The target is a pectinesterase inhibitor domain-containing protein from the IRL clade of legumes.

Target sequence: MAASTYLSLLFTISIFFISHATLPTSNPKLYQNVCKQPGKTDFEQRCLTLIESYPPLTQINDRLTFCRSFVKMVAIEKTTKAQEYVKQMMNKYPSSQPIKECATEKYDTLVNELKAVLNEDPDLIDMDAKYAADALDECETVLAREKIVNVSSIYTLNNNMMLLADIVRITASNL

Starting binder: MSLFEEFEAEMEEALREGDVERARAIEKEFYRQAIKTLSPEEQERAWALLRRYRGAWRALRSR

This is the structural model for those sequences.
Amino acid sequence: MAASTYLSLLFTISIFFISHATLPTSNPKLYQNVCKQPGKTDFEQRCLTLIESYPPLTQINDRLTFCRSFVKMVAIEKTTKAQEYVKQMMNKYPSSQPIKECATEKYDTLVNELKAVLNEDPDLIDMDAKYAADALDECETVLAREKIVNVSSIYTLNNNMMLLADIVRITASNL
Amino acid sequence: MSLFEEFEAEMEEALREGDVERARAIEKEFYRQAIKTLSPEEQERAWALLRRYRGAWRALRSR
Repeated sequence: MAASTYLSLLFTISIFFISHATLPTSNPKLYQNVCKQPGKTDFEQRCLTLIESYPPLTQINDRLTFCRSFVKMVAIEKTTKAQEYVKQMMNKYPSSQPIKECATEKYDTLVNELKAVLNEDPDLIDMDAKYAADALDECETVLAREKIVNVSSIYTLNNNMMLLADIVRITASNL
Repeated sequence: MSLFEEFEAEMEEALREGDVERARAIEKEFYRQAIKTLSPEEQERAWALLRRYRGAWRALRSR
């Protein structure tokens, strides 16, 4: 006399499976694989949001082509504009050596290492991206010496630029 | 001589001579060997060594 109970359990189980079923995907897009990093949920969401705002990038299936297109369409422009902002702060606070070092030496290195990706041997692109990330870390290290000017906007900007360098490094790590 | 000692000696010589192409070749070979064959801890040491020389030879490269 458990037929009614079994039917109810089967119906409930079916609803549960339907509700928890993932959409079938046999072939995730390349950028989705790039953005999916174990234990890095914040990175994944920021990466997906950024790349999806550039729809042509979502269609690229070759890692090298994706890496260089991302640098060409996104990373160089955003780092160049970020450098312009840090240079405006340097002009506003000309006595700040830390801001000057970030605006000139560190951001020049960041931009130049990302530009180098366009013509670099594929197996060395992740080295270029690591140099770019280092330039941002060095900017933050020198900014720690600034005790008067509020540089929180530069820290925020650097965090956004680090996302770009990380996308390049991760994409290139298996080239 | 260890991989690290060999890199340091060769890079110091190339930079002393201003040989940008040789410095680049030394950097490439060291990175390829270090990143593909070393433990994560040894890779951090290799990266620290690469950082030490980057400013000198990349400035020459970018002129």

All structures and outcomes here are computed predictions, and none has been measured in the lab.

How does R54H affect binding? Positively, the model predicts. In the binder's third helix, R54 forms a salt bridge with target E138 and a hydrogen bond to the backbone of Y131. Histidine gives these up, still packs against Y131 and hydrogen-bonds to target E113. A compact polar ring may suit this spot better than a long, flexible chain. This design becomes the template for the next round.

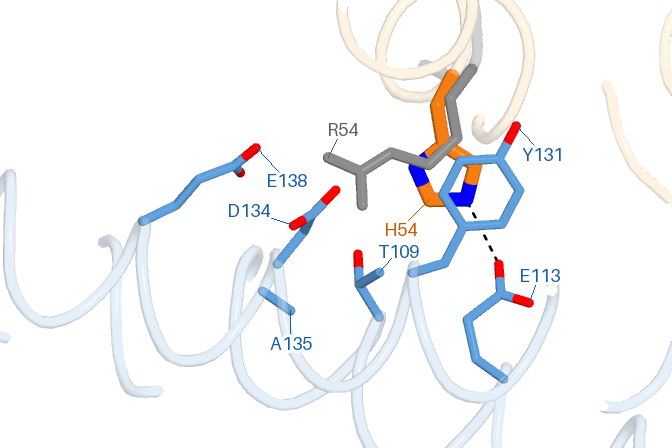
R54H near target E113, Y131 and E138, with the old side chain gray, the new one orange and target residues blue. Only one of the repeated predictions is pictured each time, with dashes for its possible hydrogen bonds; the text goes by what most predictions agree on, which may be fewer bonds.

Would R58H tighten or loosen the grip? Neither, by prediction. Farther along the third helix, R58 only grazes target E113, while histidine packs against target T109 and hydrogen-bonds to it. The new contact brings no clear benefit, so the template keeps arginine.

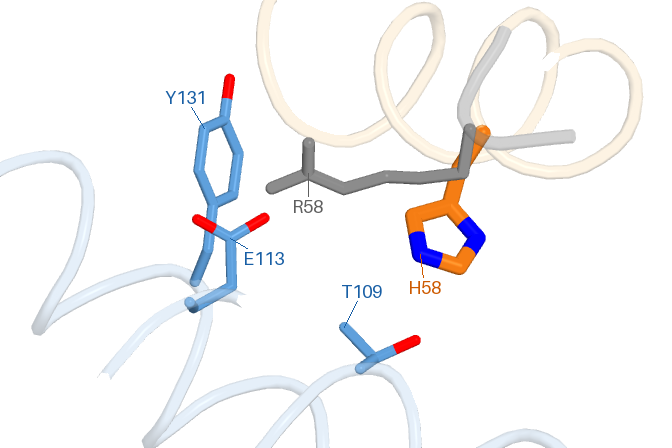
R58H near target T109, E113 and Y131.

Does the G55K variant bind better or worse than the template? Better, according to the model. Glycine at this third-helix position makes no lasting contact, whereas lysine forms a salt bridge with target E138, the partner R54 once had. Lysine also favors a helix more than glycine does, which may help. G55K joins the template.

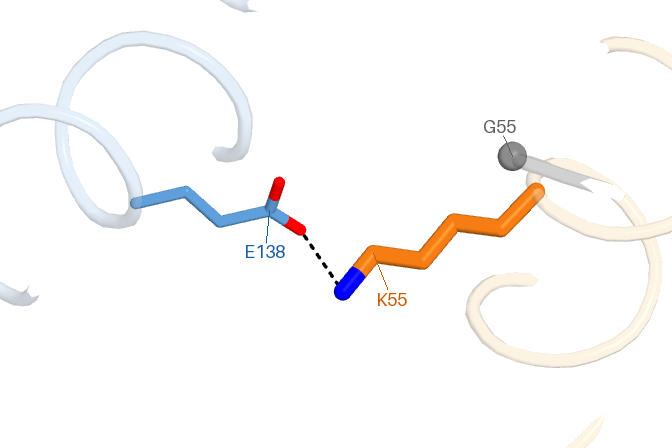
G55K beside target E138.

Does R24K/R32L make the binder hold on better? No, predicted binding is worse. Both sit in the second helix. K24 loses arginine's faint contact with target E120. L32 packs against target D123 and L124 but cannot keep arginine's salt bridges to D121 and D123. That lost charge pairing is a plausible cause, though the replacements are not tested separately. Neither is kept.

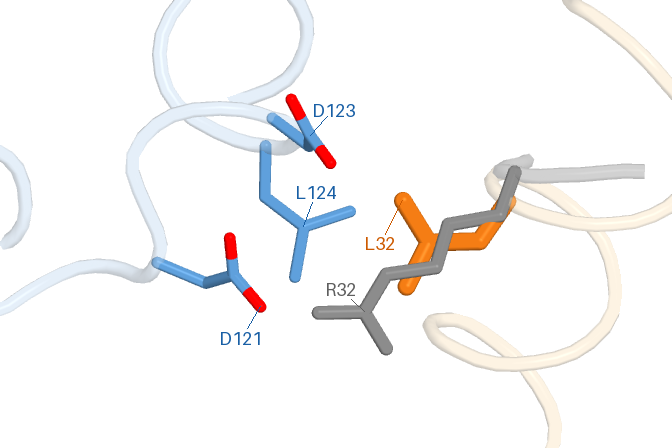
R32L near target D121, D123 and L124.

Is binding gained or reduced with R51K/A56Q? Gained, the prediction says. In the third helix, K51 packs against target D134 and forms a salt bridge with it, just as arginine did. Position 56 has no steady contact before or after. Elsewhere, binder Y31 loses a hydrogen bond to target K130, and binder W47 stops packing against target M127. The contacts do not explain the gain, and both replacements enter the template together.

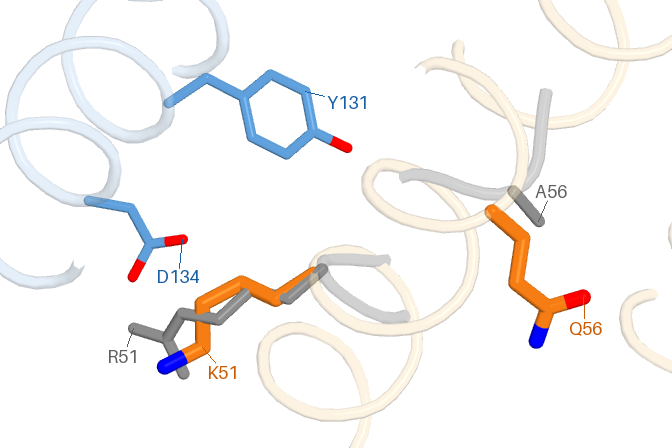
R51K/A56Q, with target Y131 and D134.

Is E17A a help or a liability? It is predicted to be neutral. Neither glutamate nor alanine engages the target from this position in the binder's first helix, and the template stays as it is.

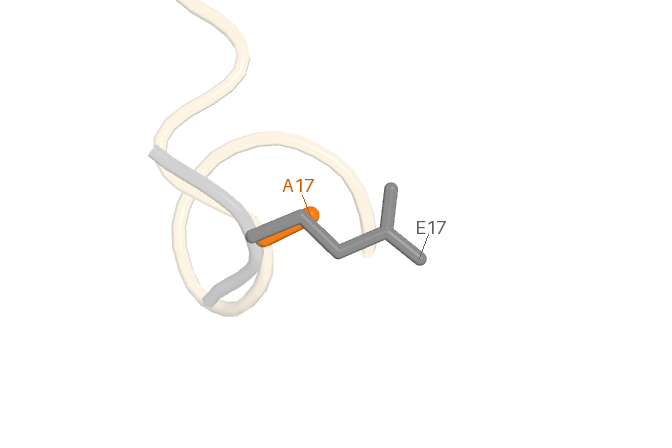
E17A, with no target residue close enough to draw.

What impact does T37N/R63Q have on binding? A negligible one, in the model. Position 37 lies in the second helix and position 63 at the binder's tail, and neither holds a target contact before or after. The pair is not carried forward.

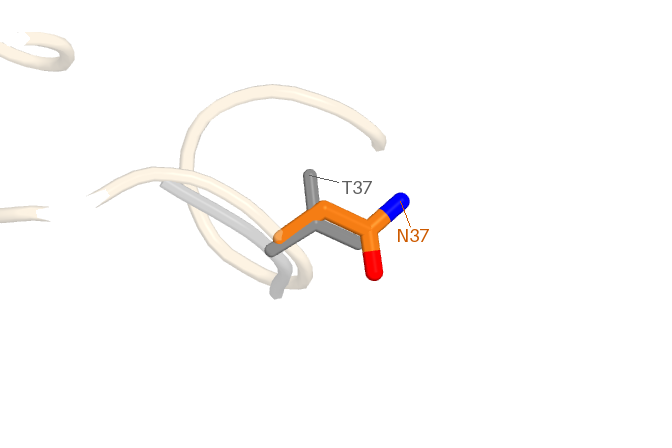
T37N, with no target residue nearby.

Would H54P strengthen or weaken the hold? Weaken it greatly, by prediction. The template's H54 hydrogen-bonds to target E113 and packs against Y131, but with proline the model finds no reliable bound arrangement. Proline cannot donate that hydrogen bond and tends to kink helices, so it may damage both the contact and the helix supporting it. Histidine stays.

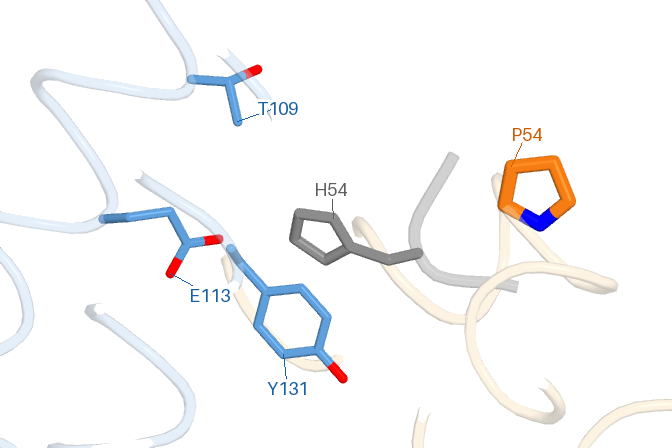
H54P near target T109, E113 and Y131.

Is the S62A variant a better or worse binder? Neither, as computed. At the end of the third helix, serine has no regular partner on the target and alanine finds none. The template is unchanged.

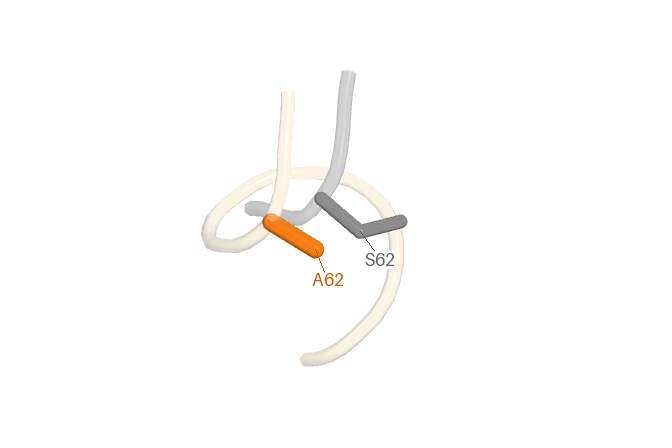
S62A, with no target residue in range.

Does K28A raise affinity? No, predicted affinity stays about the same. In the second helix, K28 forms a salt bridge with target E120 and packs against L124, and alanine keeps only the packing. Meanwhile, binder R58 trades its packing on target T109 for a salt bridge with E113. The E120 bridge seems dispensable, or its loss is offset. The template retains lysine.

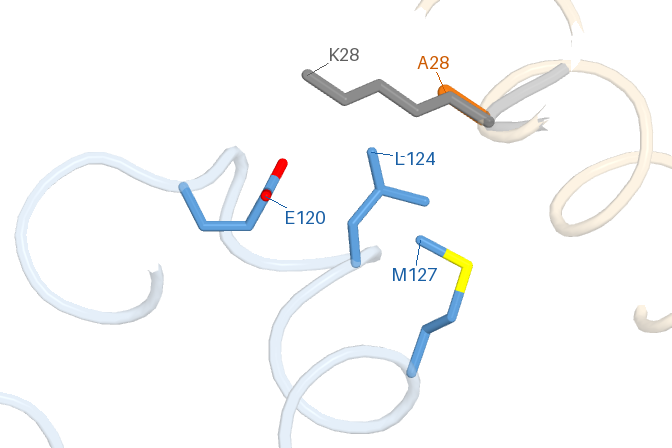
K28A near target E120, L124 and M127.

Do we gain or lose binding with K36A? Neither, the model suggests. This second-helix position makes no steady contact with either side chain. Binder R32 stops packing against target D123, at no evident cost, and the replacement is set aside.

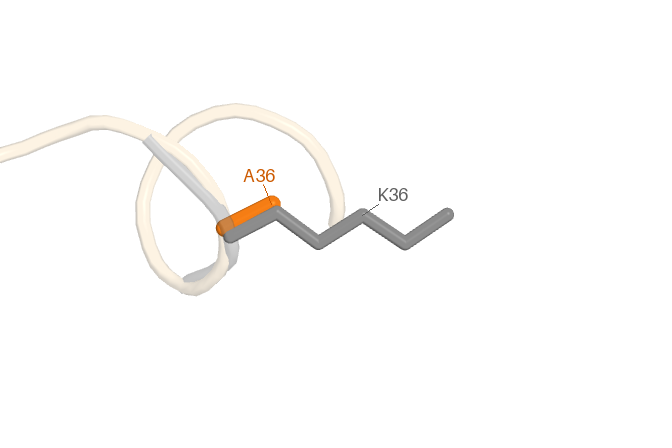
K36A, with no target residue close by.

Does K28Y/L50I improve binding or harm it? It does serious harm, by prediction. In the template, K28 contacts target E120 and L124, while L50 in the third helix just brushes target Y131. The variant has no dependable docked structure. Since alanine is tolerated at 28, lost charge alone is an unlikely explanation. Tyrosine's bulk or isoleucine's branching near the backbone could be responsible, and both are dropped.

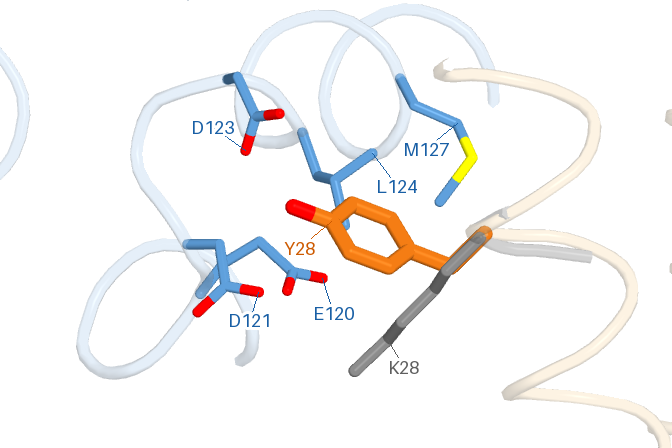
K28Y laid onto the template's pose, near target E120, D121, L124 and M127.

How does T37N alone affect binding? Negligibly, the model predicts. As when it was paired with R63Q, this exchange of small polar residues in the second helix creates no target contact. Threonine remains.

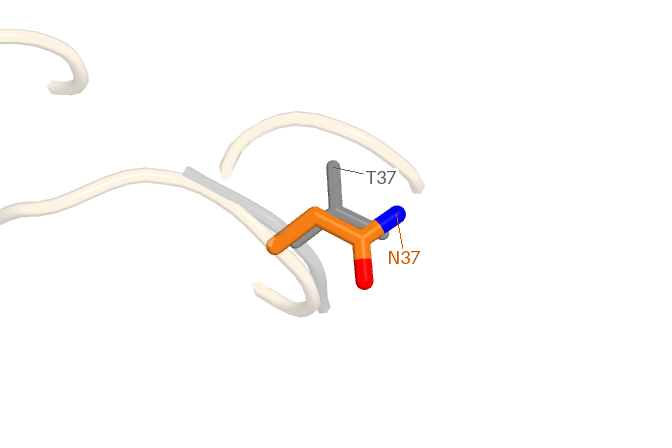
T37N, with no target residue within drawing distance.

Would R32T/L50F tighten or loosen the grip? Loosen it considerably, in the model. T32 only skims target D123, giving up arginine's salt bridges to D121 and D123 and its packing on L124. F50 gains a hydrogen bond to target Y131 involving backbone, and binder K28 and R58 form salt bridges with target D121 and E113. These additions do not rescue the design. Losing R32 is again a suspect, though the larger F50 may share the blame. The template stands.

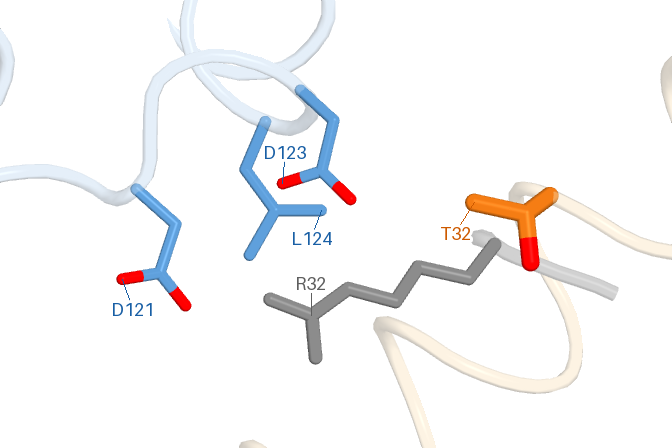
R32T near target D121, D123 and L124.

Does the E27I/Y31K variant bind better or worse? Worse, as predicted. In the second helix, E27 packs against target M127 and Y131 and hydrogen-bonds to Y131, while isoleucine keeps only M127. Y31 lies against target L124, D126 and M127 and hydrogen-bonds to D126. Lysine forms a salt bridge with D126 and a hydrogen bond to the D123 backbone, but loses L124.

The binder also shifts, breaking the bridges from its K28 to target E120 and from its R32 to target D121. The original pair probably seats the helix in a way that new charge contacts cannot replace, and it stays in the template.

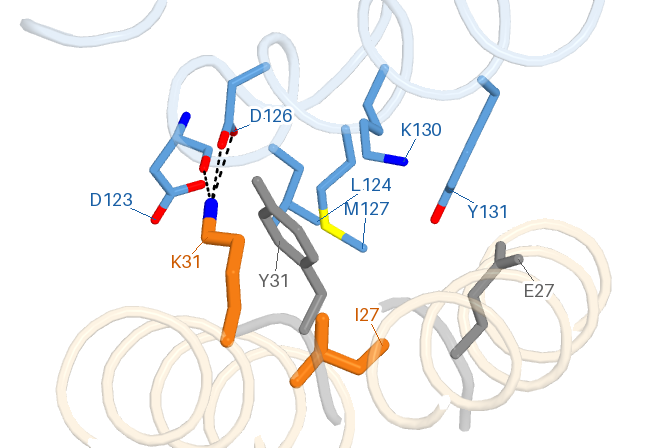
E27I/Y31K near target L124, D126, M127 and Y131.

Does K28E/H54Y make binding stronger? No, it is predicted to be far weaker, and no convincing complex emerges. Glutamate puts a negative charge where K28 paired with target E120, inviting repulsion. Tyrosine may be too large for the spot where H54 meets target E113 and Y131. Either could explain the result, and neither is adopted.

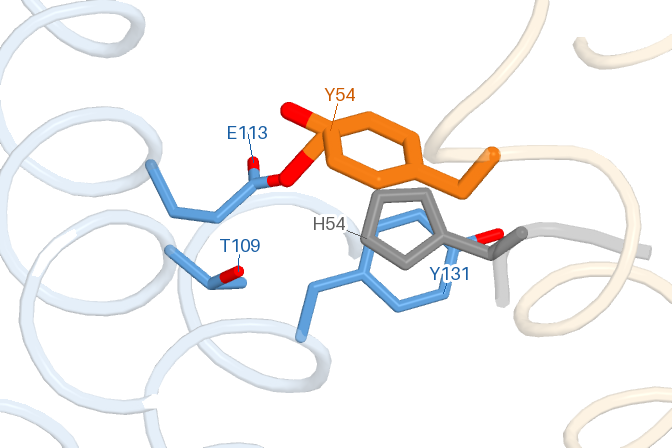
H54Y near target T109, E113 and Y131.

Is binding gained or reduced with R32E/K51R? Sharply reduced, by prediction, with the model unable to place the binder reliably. K51R restores an arginine that paired with target D134 in earlier templates. R32E therefore looks the likelier culprit, since it replaces the partner of target D121 and D123 with a charge that should repel them. The pair is discarded.

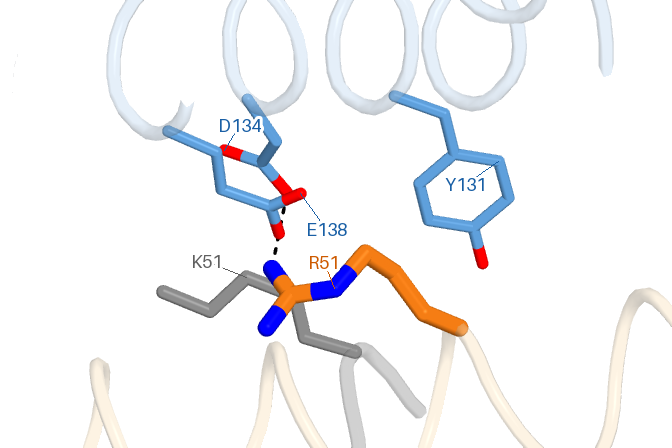
K51R near target Y131, D134 and E138.

Is F4I an asset or a liability? Neither, the model says. In the first helix, phenylalanine and isoleucine both lack a stable target contact, and the template keeps phenylalanine.

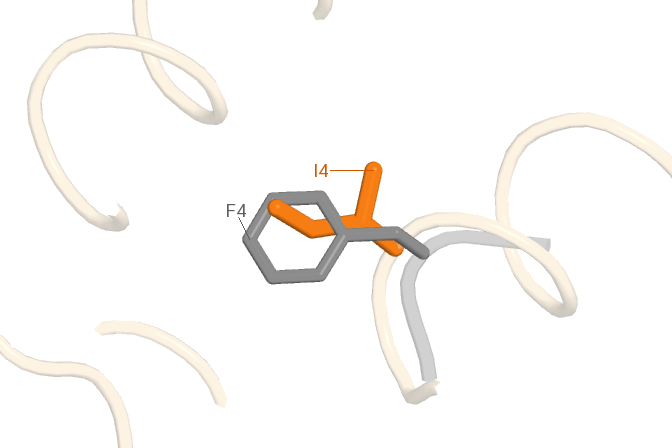
F4I, with no target residue near enough to show.

The best design overall carries R51K/R54H/G55K/A56Q. It is predicted to bind far better than the starting binder, with a confidently modelled interface.

Final binder: MSLFEEFEAEMEEALREGDVERARAIEKEFYRQAIKTLSPEEQERAWALLKRYHKQWRALRSR

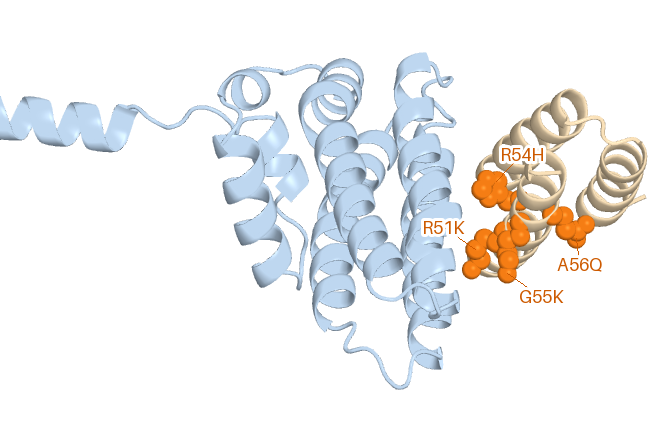
The final complex, with the target pale blue, the binder pale orange and the side chains that differ from the start as orange spheres.

The predictions favor a binder whose second and third helices cover the target's L124, M127 and Y131 and offer positive charges to the surrounding acids. On the second helix, that means E27 hydrogen-bonding to Y131, aromatic Y31 lying across L124, D126 and M127, and R32 pairing with D121 and D123. Every variant lacking R32 fares worse, although each carries another replacement too. Binder position 28 accepts lysine or alanine.

On the third helix, the models favor W47 against target K130 and Y131, lysine at 51 for D134, and a compact, hydrogen-bonding histidine at 54 for E113 and Y131. Lysine beats glycine at 55, although in the final model it is binder R58 that pairs with target E138, as well as E105.

The predictions argue against proline at 54 and, less certainly because these replacements come in pairs, against acids at 28 or 32, tyrosine at 28 or 54, and isoleucine or phenylalanine at 50. Replacements away from the interface, at binder positions 4, 17, 36, 37, 62 and 63, make little predicted difference.